# Nanobody design against a Plantactinospora BON domain

An arginine sits in a loop between a helix and a strand of the target, a BON domain-containing protein from Plantactinospora. Together, these three elements form the site for a nanobody (VHH). All structures and changes in binding described here were computed, and none was measured.

Target sequence: MHEDQVLADQVVARLVQDERTRLQDIAVEVQNAVAILSGRVDTAELIFVAGGLAWQTIGIADVCNALESCDGDDPAGS

Starting nanobody: QVQLVESGGGLVQAGDSLRLACAASGITFSVDDYGWFRQAPGKEREYIARILPSGGGAYYADSVKGRYTISRDNAKNTAYLQMNSLKPEDTANYYCAALVITKSGSVYLLKAYWGQGTQVTVSS

Here is the predicted structure of the unmutated complex.
């Protein structure tokens, strides 16, 4: 959808402007005004930060936050 | 693939200037942002300068504002950091980072690339 591309641009802009998320490997897609975030970020806190930034984008109806973190865990599999 | 190589580091005396370069190779698309970071032993990495694409401007940390200037040459895929009036507290490993934003279908991919760093040592 054309409107979804505009929303995706805006979500990406927010992620790039915030120093906490800008240098994290994140995939962003918007479908039917739902922001879909995936990839691996350095800490679990960054999952919530990125999701919050997507929610702050005017026009986003929901956030599907599929980000994973690499931080602090033992090697038990992630 | 994309590689970033920093150069221009070395040992200098307080008050001297240095110019660092960060050459990006293997890129078939434009780099969106370049950034410079530094890390002194035992300290957290500090984001000291950023340059936006195409006339978007530059940002500097207060610790270096007025003394450092970031620039880019898009034809060479290279960013530069001019460092003037160097102080012993500027001693650190200096790292370049490049942000590349690509799109595959409807998916945006944000990808950061990092160089391995170049040491700058400022003696008093």
């Amino acid at each position: 959808m054309h409107e979804d591309q505009v929303l995706a641009d805006q979500v990406v802009a927010r992620l790039v402007q915030d120093e906490r998320t800008r240098l994290q490997d994140i995939a962003v897609e918007v479908q039917n005004a739902v922001a879909i975030l995936s990839g691996r970020v350095d800490t679990a806190e960054l999952i919530f930060v990125a999701g919050g930034l997507a929610w702050q984008t005017i026009g986003i109806a929901d956030v599907c936050n599929a980000l994973e973190s690499c931080d602090g865990d033992d090697p038990a599999g992630s | 693939q994309v590689q970033l190589v920093e150069s221009g580091g070395g040992l200098v005396q307080a008050g001297d200037s240095l110019r660092l370069a960060c050459a990006a190779s293997g890129i078939t698309f434009s780099v969106d942002d370049y950034g410079w970071f530094r890390q002194a032993p035992g300290k957290e990495r500090e984001y000291i300068a950023r340059i936006l694409p195409s006339g978007g401007g530059a940002y500097y940390a207060d610790s270096v504002k007025g003394r450092y200037t970031i620039s880019r040459d898009n034809a060479k895929n290279t960013a530069y950091l001019q460092m003037n009036s160097l102080k012993p507290e500027d001693t650190a490993n200096y790292y370049c980072a490049a942000l590349v934003i690509t799109k595959s279908g409807s998916v945006y991919l944000l990808k950061a690339y990092w160089g391995q760093g170049t040491q700058v040592t400022v003696s008093s």

Residues are numbered sequentially along each chain, without an antibody numbering scheme. In the starting model, the nanobody's Asp33, Tyr47 and Arg50 surrounded that target arginine, Arg22. CDR3 lay against the target's helix (Gln5 to Val16) and paired with its strand (Ile26 to Glu29). This design was the first running best.

## 1. Lys111Asn

Lys111Asn in CDR3 left predicted affinity much lower. The lysine had formed a salt bridge with the target's Asp25, which a short, neutral asparagine cannot reproduce. The variant could not be placed reliably on the target.

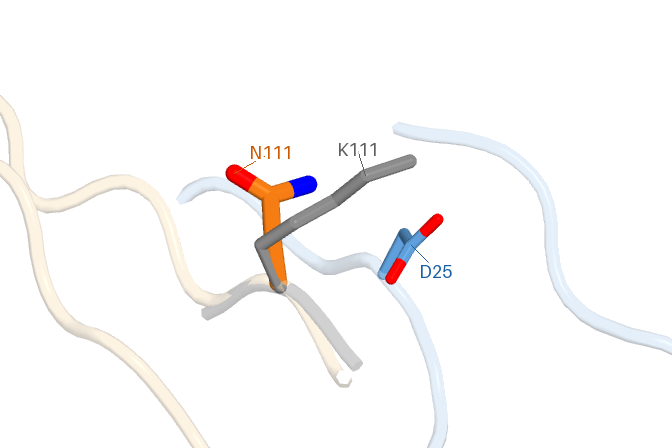
Lys111Asn near Asp25, with the old side chain gray, the new one orange and target residues blue. Here and below, any dashes link polar atoms that lie close in one sampled model; the description keeps to bonds found in a majority of the models.

## 2. Asp33Glu/Lys111Asn

With Asp33Glu in CDR1 alongside Lys111Asn, predicted affinity was far lower. Asp33 had made a salt bridge to the target's Arg22, and glutamate keeps that charge. The binding mode was uncertain, as with Asn111 alone, so little could be learned about Glu33.

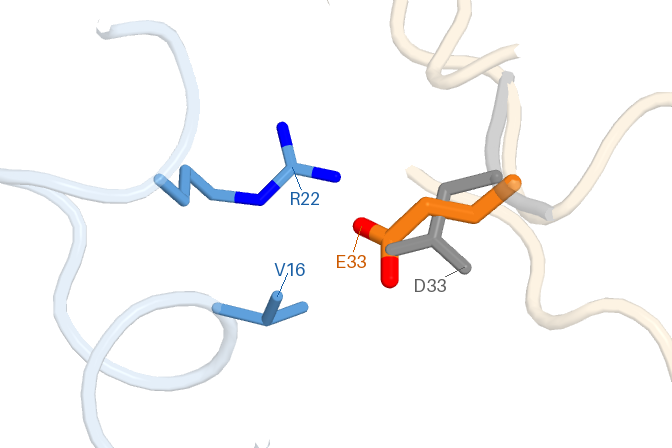
Asp33Glu near target Val16 and Arg22, overlaid on the earlier design's pose.

## 3. Leu99Tyr/Lys111Asn

Pairing Leu99Tyr in CDR3 with Lys111Asn also gave much lower predicted affinity. Leu99 had touched only the target's Val16, whereas tyrosine also reached Arg22, Leu23 and Gln24, hydrogen bonding to the Gln24 backbone. Asn111 replaced the Asp25 salt bridge with a hydrogen bond. The wider contact apparently did not compensate.

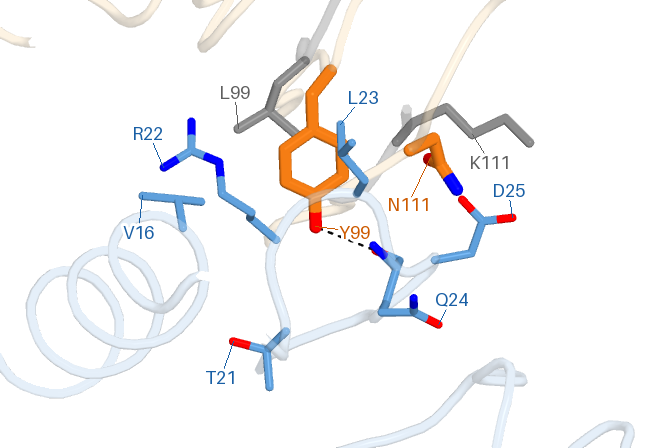
Leu99Tyr/Lys111Asn with target Val16 and Thr21 through Asp25.

## 4. Ser104Arg

Ser104Arg left predicted affinity essentially unchanged. Neither residue at this CDR3 position made a lasting contact with the target, so the added charge probably had no partner. The change was not kept.

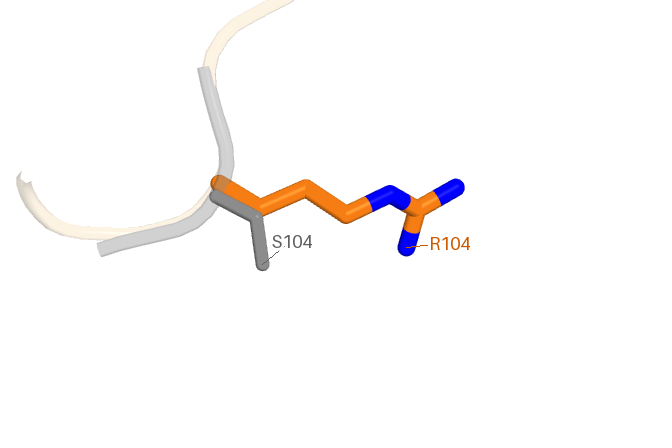
Ser104Arg, with no target residue near enough to draw.

## 5. Asp33Thr/Ala112Asp

Predicted affinity was far lower for Asp33Thr/Ala112Asp, and no dependable complex emerged. Threonine removed the charge facing the target's Arg22. Ala112 in CDR3 had rested against the target's Leu23 and hydrogen bonded to Asp25 through its backbone, so an aspartate there might meet both a hydrophobic neighbour and a like charge.

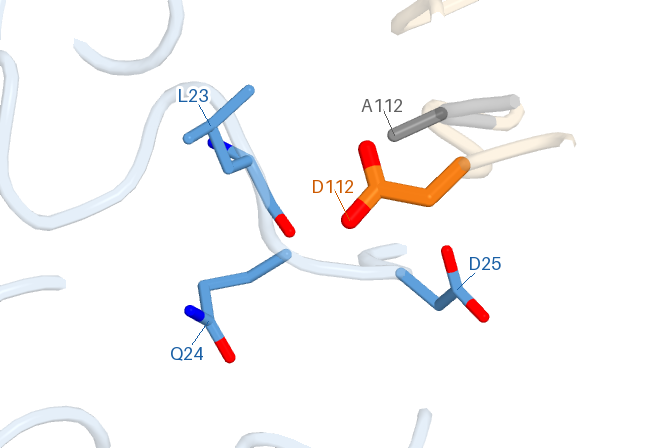
Ala112Asp beside target Leu23, Gln24 and Asp25.

## 6. Asp33Lys/Ala112Thr

Asp33Lys/Ala112Thr had much lower predicted affinity, again with an uncertain binding mode. Lysine would put a positive charge beside the target's Arg22, and branched threonine might crowd Leu23. Either could have been responsible.

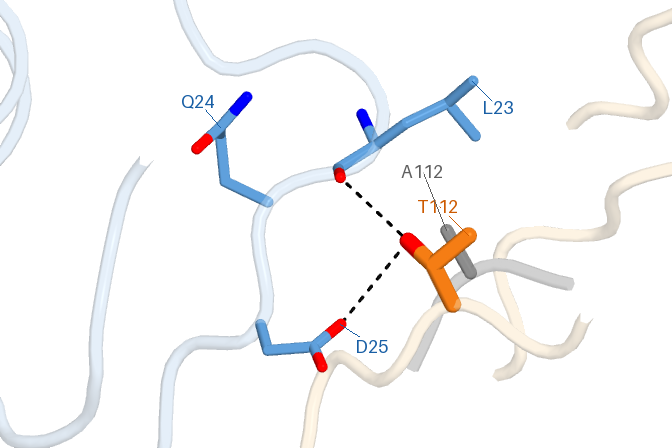
Ala112Thr beside target Leu23, Gln24 and Asp25.

## 7. Leu99Tyr

For Leu99Tyr alone, predicted affinity was about level with the running best. The ring kept the contact with the target's Val16 and added Arg22 and Leu23, with no evident benefit. This pointed to Asn111 as the burden in variant 3. The starting design remained the running best.

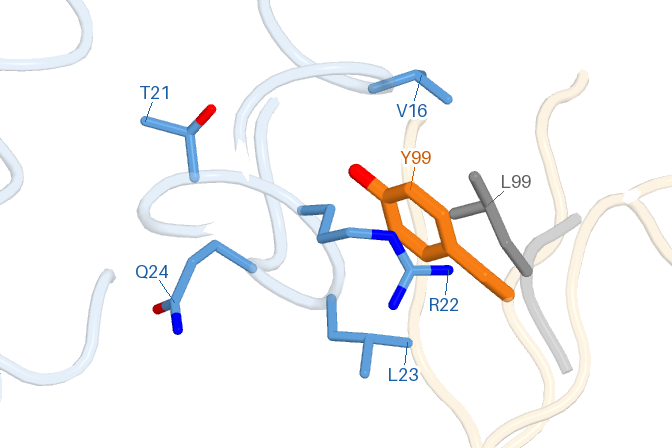
Leu99Tyr with target Val16 and Thr21 through Gln24.

## 8. Ser106Asn/Tyr108Phe

The CDR3 pair Ser106Asn/Tyr108Phe brought much lower predicted affinity and no trustworthy placement. Ser106 had hydrogen bonded to the target's Glu29, while Tyr108 had lain against Ala8 and Val12 and hydrogen bonded to Asp9. Both hydroxyls disappeared together, so their roles could not be separated.

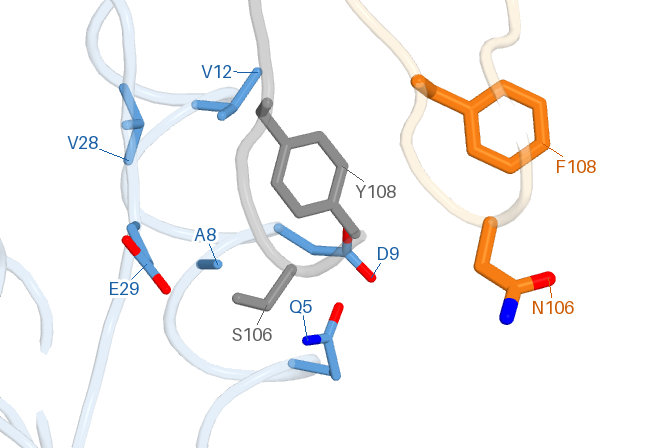
Ser106Asn/Tyr108Phe overlaid on the earlier pose, with target Gln5, Ala8, Asp9, Val12, Val28 and Glu29.

## 9. Lys111Asn/Ala112Gly

Predicted affinity was higher with Lys111Asn/Ala112Gly, which became the running best. Asn111 hydrogen bonded to the target's Asp25 in place of the salt bridge. Gly112 gave up the Leu23 contact but kept the backbone bond to Asp25. Since Asn111 alone had fared poorly, glycine's flexibility may have let this stretch settle into a shape that suited asparagine. Glycine was not tested alone.

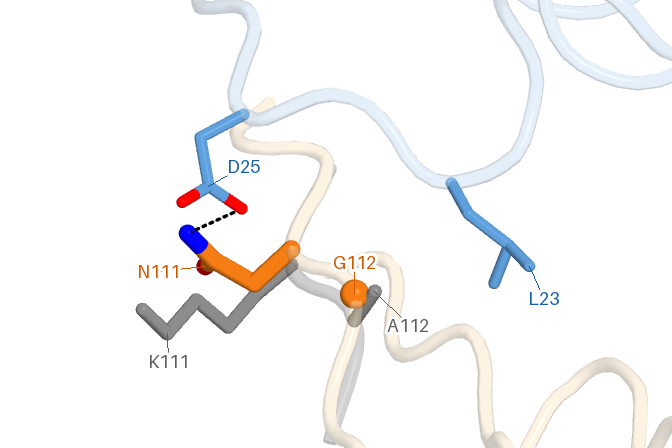
Lys111Asn/Ala112Gly with target Leu23 and Asp25.

## 10. Asp33Glu/Leu109Tyr

Asp33Glu with Leu109Tyr in CDR3 gave higher predicted affinity, and both changes were carried forward. Glu33 preserved the salt bridge to the target's Arg22, Tyr109 lay against Ala27 as leucine had, and the nanobody's Leu99 now touched Arg22. A longer acid or a broader ring may have fitted better, but the similar contacts did not say which.

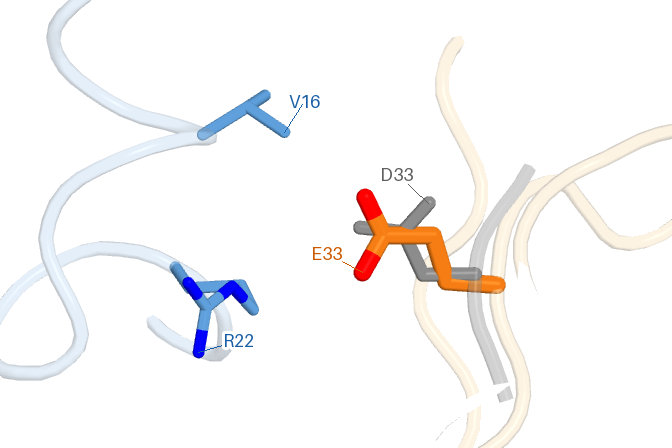
Asp33Glu near target Val16 and Arg22.

## 11. Ser106Phe/Tyr109Phe

Ser106Phe/Tyr109Phe sent predicted affinity far lower and left the complex poorly defined. Phe106 was bulky and could not supply serine's hydrogen bond to the target's Glu29. Phe109 retained the ring that had covered Ala27, making position 106 the likelier, though unproven, cause.

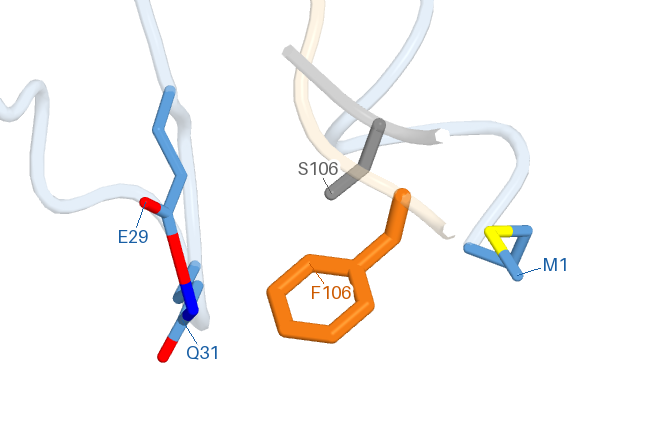
Ser106Phe near target Met1, Glu29 and Gln31.

## 12. Arg50Val/Tyr109Leu

For Arg50Val in CDR2 with the reversion Tyr109Leu, predicted affinity was much lower and the placement unreliable. Arg50 had lain against the target's Arg22 despite their like charges. Arginines can stack their flat ends, which valine cannot imitate, though losing the ring over Ala27 may also have mattered.

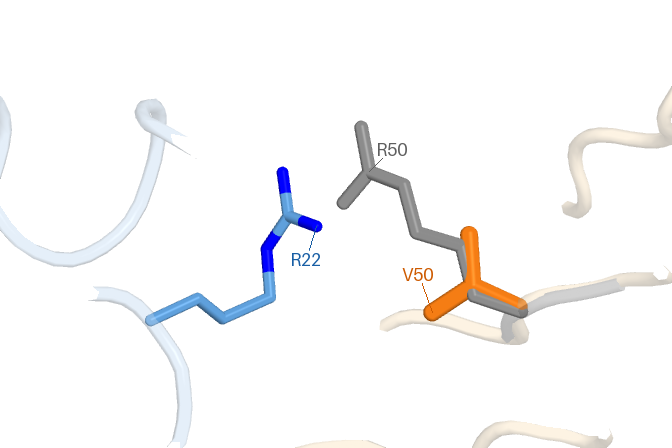
Arg50Val beside target Arg22, overlaid on the earlier pose.

## 13. Ile101Leu/Asn111Ser

Predicted affinity came out far lower for Ile101Leu/Asn111Ser. Leu101 in CDR3 met the target's Val12 and Val16, where isoleucine had only grazed Val16. Ser111, however, lost the hydrogen bond to Asp25 and merely brushed it and Gln24. Serine may have been too short for this role.

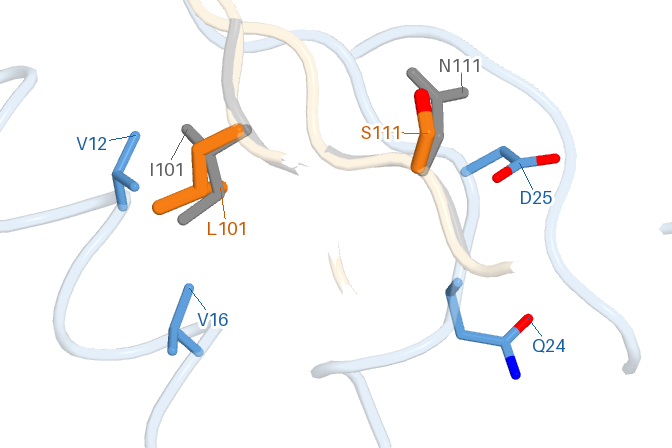
Ile101Leu/Asn111Ser with target Val12, Val16, Gln24 and Asp25.

## 14. Tyr108His

Tyr108His resulted in much lower predicted affinity. Histidine kept the hydrogen bond to the target's Asp9, the Val12 contact and the backbone pairing with Val28, but no longer reached Ala8. The nanobody's Leu99 also left Arg22. A smaller, more polar ring probably covered the helix less well.

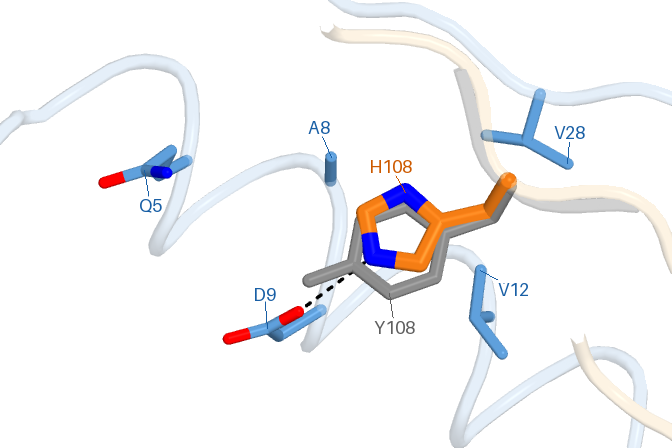
Tyr108His with target Gln5, Ala8, Asp9, Val12 and Val28.

## 15. Leu110Ala

With Leu110Ala in CDR3, predicted affinity was far lower and no clear binding mode remained. Leucine had nestled against the target's Val12, Leu15 and Val16 while its backbone paired with Ile26. Alanine presumably left that hydrophobic patch unfilled.

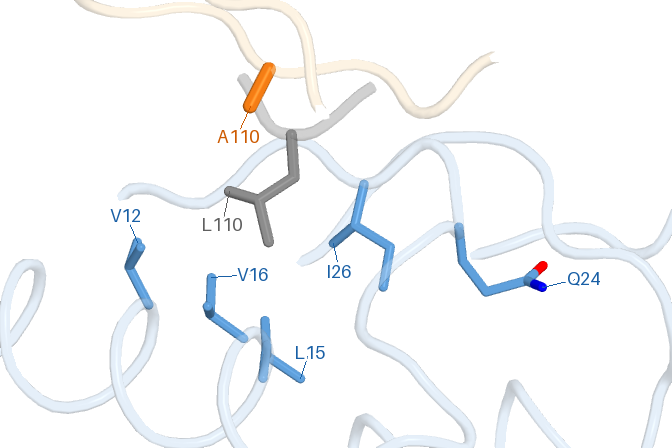
Leu110Ala overlaid on the earlier pose, with target Val12, Leu15, Val16, Gln24 and Ile26.

## 16. Leu99Tyr

On the current design, Leu99Tyr gave higher predicted affinity and became the running best. Tyrosine added the target's Leu23 to the Val16 and Arg22 contacts. The nanobody's Leu110 traded Val12 and Leu15 for Arg22, and Tyr108 lost its hydrogen bond to Asp9. The same change had been neutral in variant 7, so its value depended on the intervening changes. Perhaps it restored coverage of Leu23 lost with Ala112Gly.

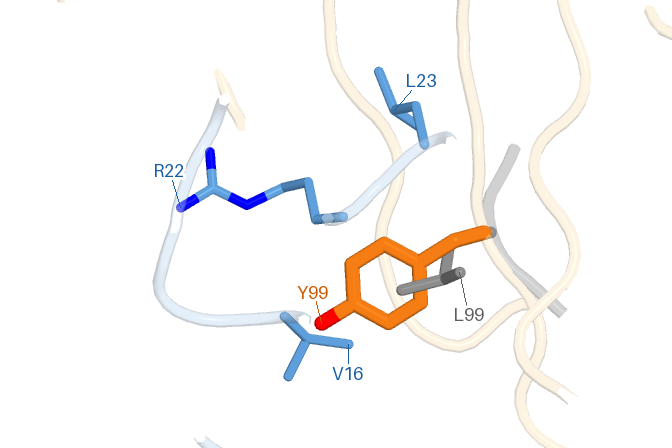
Leu99Tyr with target Val16, Arg22 and Leu23.

## 17. Arg50Ile/Leu110Tyr

Arg50Ile/Leu110Tyr showed much lower predicted affinity and could not be positioned with confidence. Isoleucine removed the arginine lying against the target's Arg22, and tyrosine may have overfilled leucine's place beside Val16. Neither was tested separately.

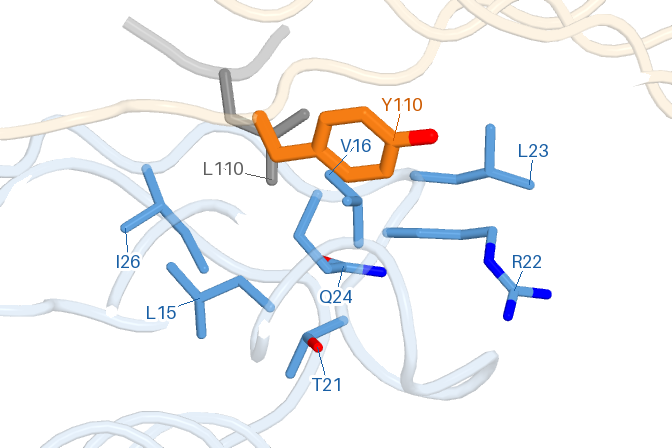
Leu110Tyr overlaid on the earlier pose, with target Leu15, Val16, Thr21 through Gln24 and Ile26.

## 18. Arg50Lys/Tyr99Thr

Predicted affinity was far lower with Arg50Lys/Tyr99Thr. Lys50 kept a positive charge near the target's Arg22 but lost the close packing. Thr99 hydrogen bonded to the Arg22 backbone, giving up the ring's contacts with Val16, Arg22 and Leu23. The lost packing at either position could explain the result.

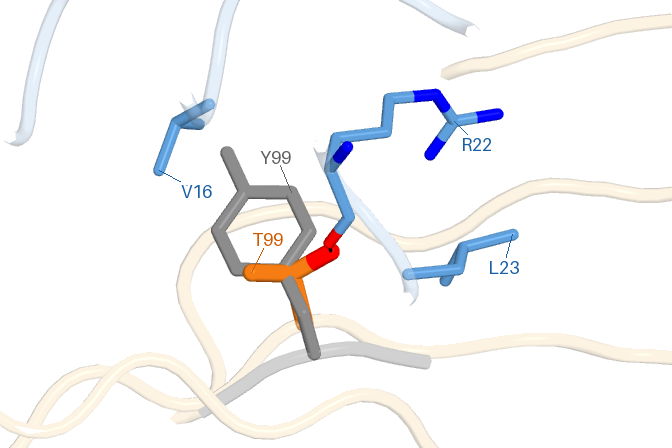
Tyr99Thr with target Val16, Arg22 and Leu23.

## 19. Tyr99Phe

Tyr99Phe yielded much lower predicted affinity. Phenylalanine touched the same target residues, Val16, Arg22 and Leu23. Further along CDR3, Lys103 lost its hydrogen bond to Gln5 and Ser106 its packing with Glu29, while Tyr108 regained its bond to Asp9. The hydroxyl seemed to matter, but the contacts did not show why.

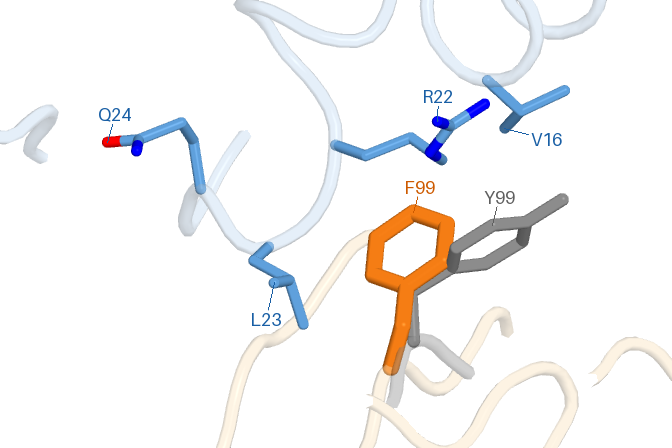
Tyr99Phe with target Val16, Arg22, Leu23 and Gln24.

## What the target wants from a binder

The best design was variant 16, carrying Asp33Glu/Leu99Tyr/Leu109Tyr/Lys111Asn/Ala112Gly. Its interface was confidently modelled, and its predicted affinity was much higher than that of the starting design.

Final nanobody: QVQLVESGGGLVQAGDSLRLACAASGITFSVDEYGWFRQAPGKEREYIARILPSGGGAYYADSVKGRYTISRDNAKNTAYLQMNSLKPEDTANYYCAAYVITKSGSVYYLNGYWGQGTQVTVSS

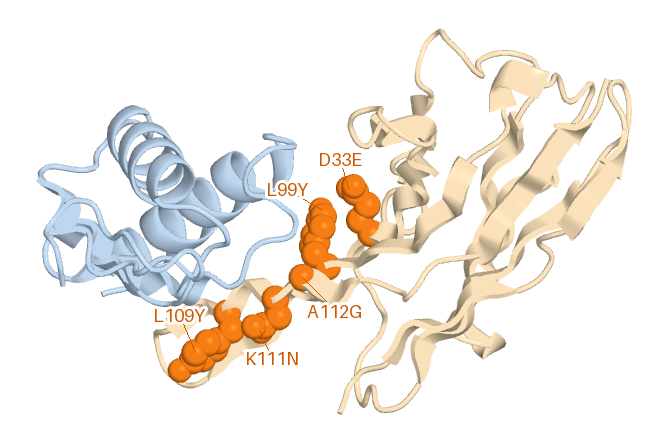
The final complex, with the target pale blue, the nanobody pale orange and side chains that differ from the start as orange spheres.

Around the target's Arg22, the predictions favored an acid at nanobody position 33, arginine at 50 and tyrosine at 99, although 33 and 50 were only changed in pairs. The nanobody's Phe37, Tyr47, Ala97 and Trp114 also contacted this loop but were never varied.

Along the target's helix and strand, they favored Tyr108 and Leu110, whose side chains covered hydrophobic helix residues while their backbones paired with Val28 and Ile26. With less certainty, they favored Ser106 facing Glu29 and Tyr109 over Ala27. At the target's Asp25, they preferred Asn111 together with Gly112.

The clearest things to avoid were alanine at 110, histidine at 108, phenylalanine in place of Tyr99, and Asn111 with alanine still at 112. Paired changes also argued against removing the acid at 33, replacing Arg50 or Ser106, and enlarging position 112.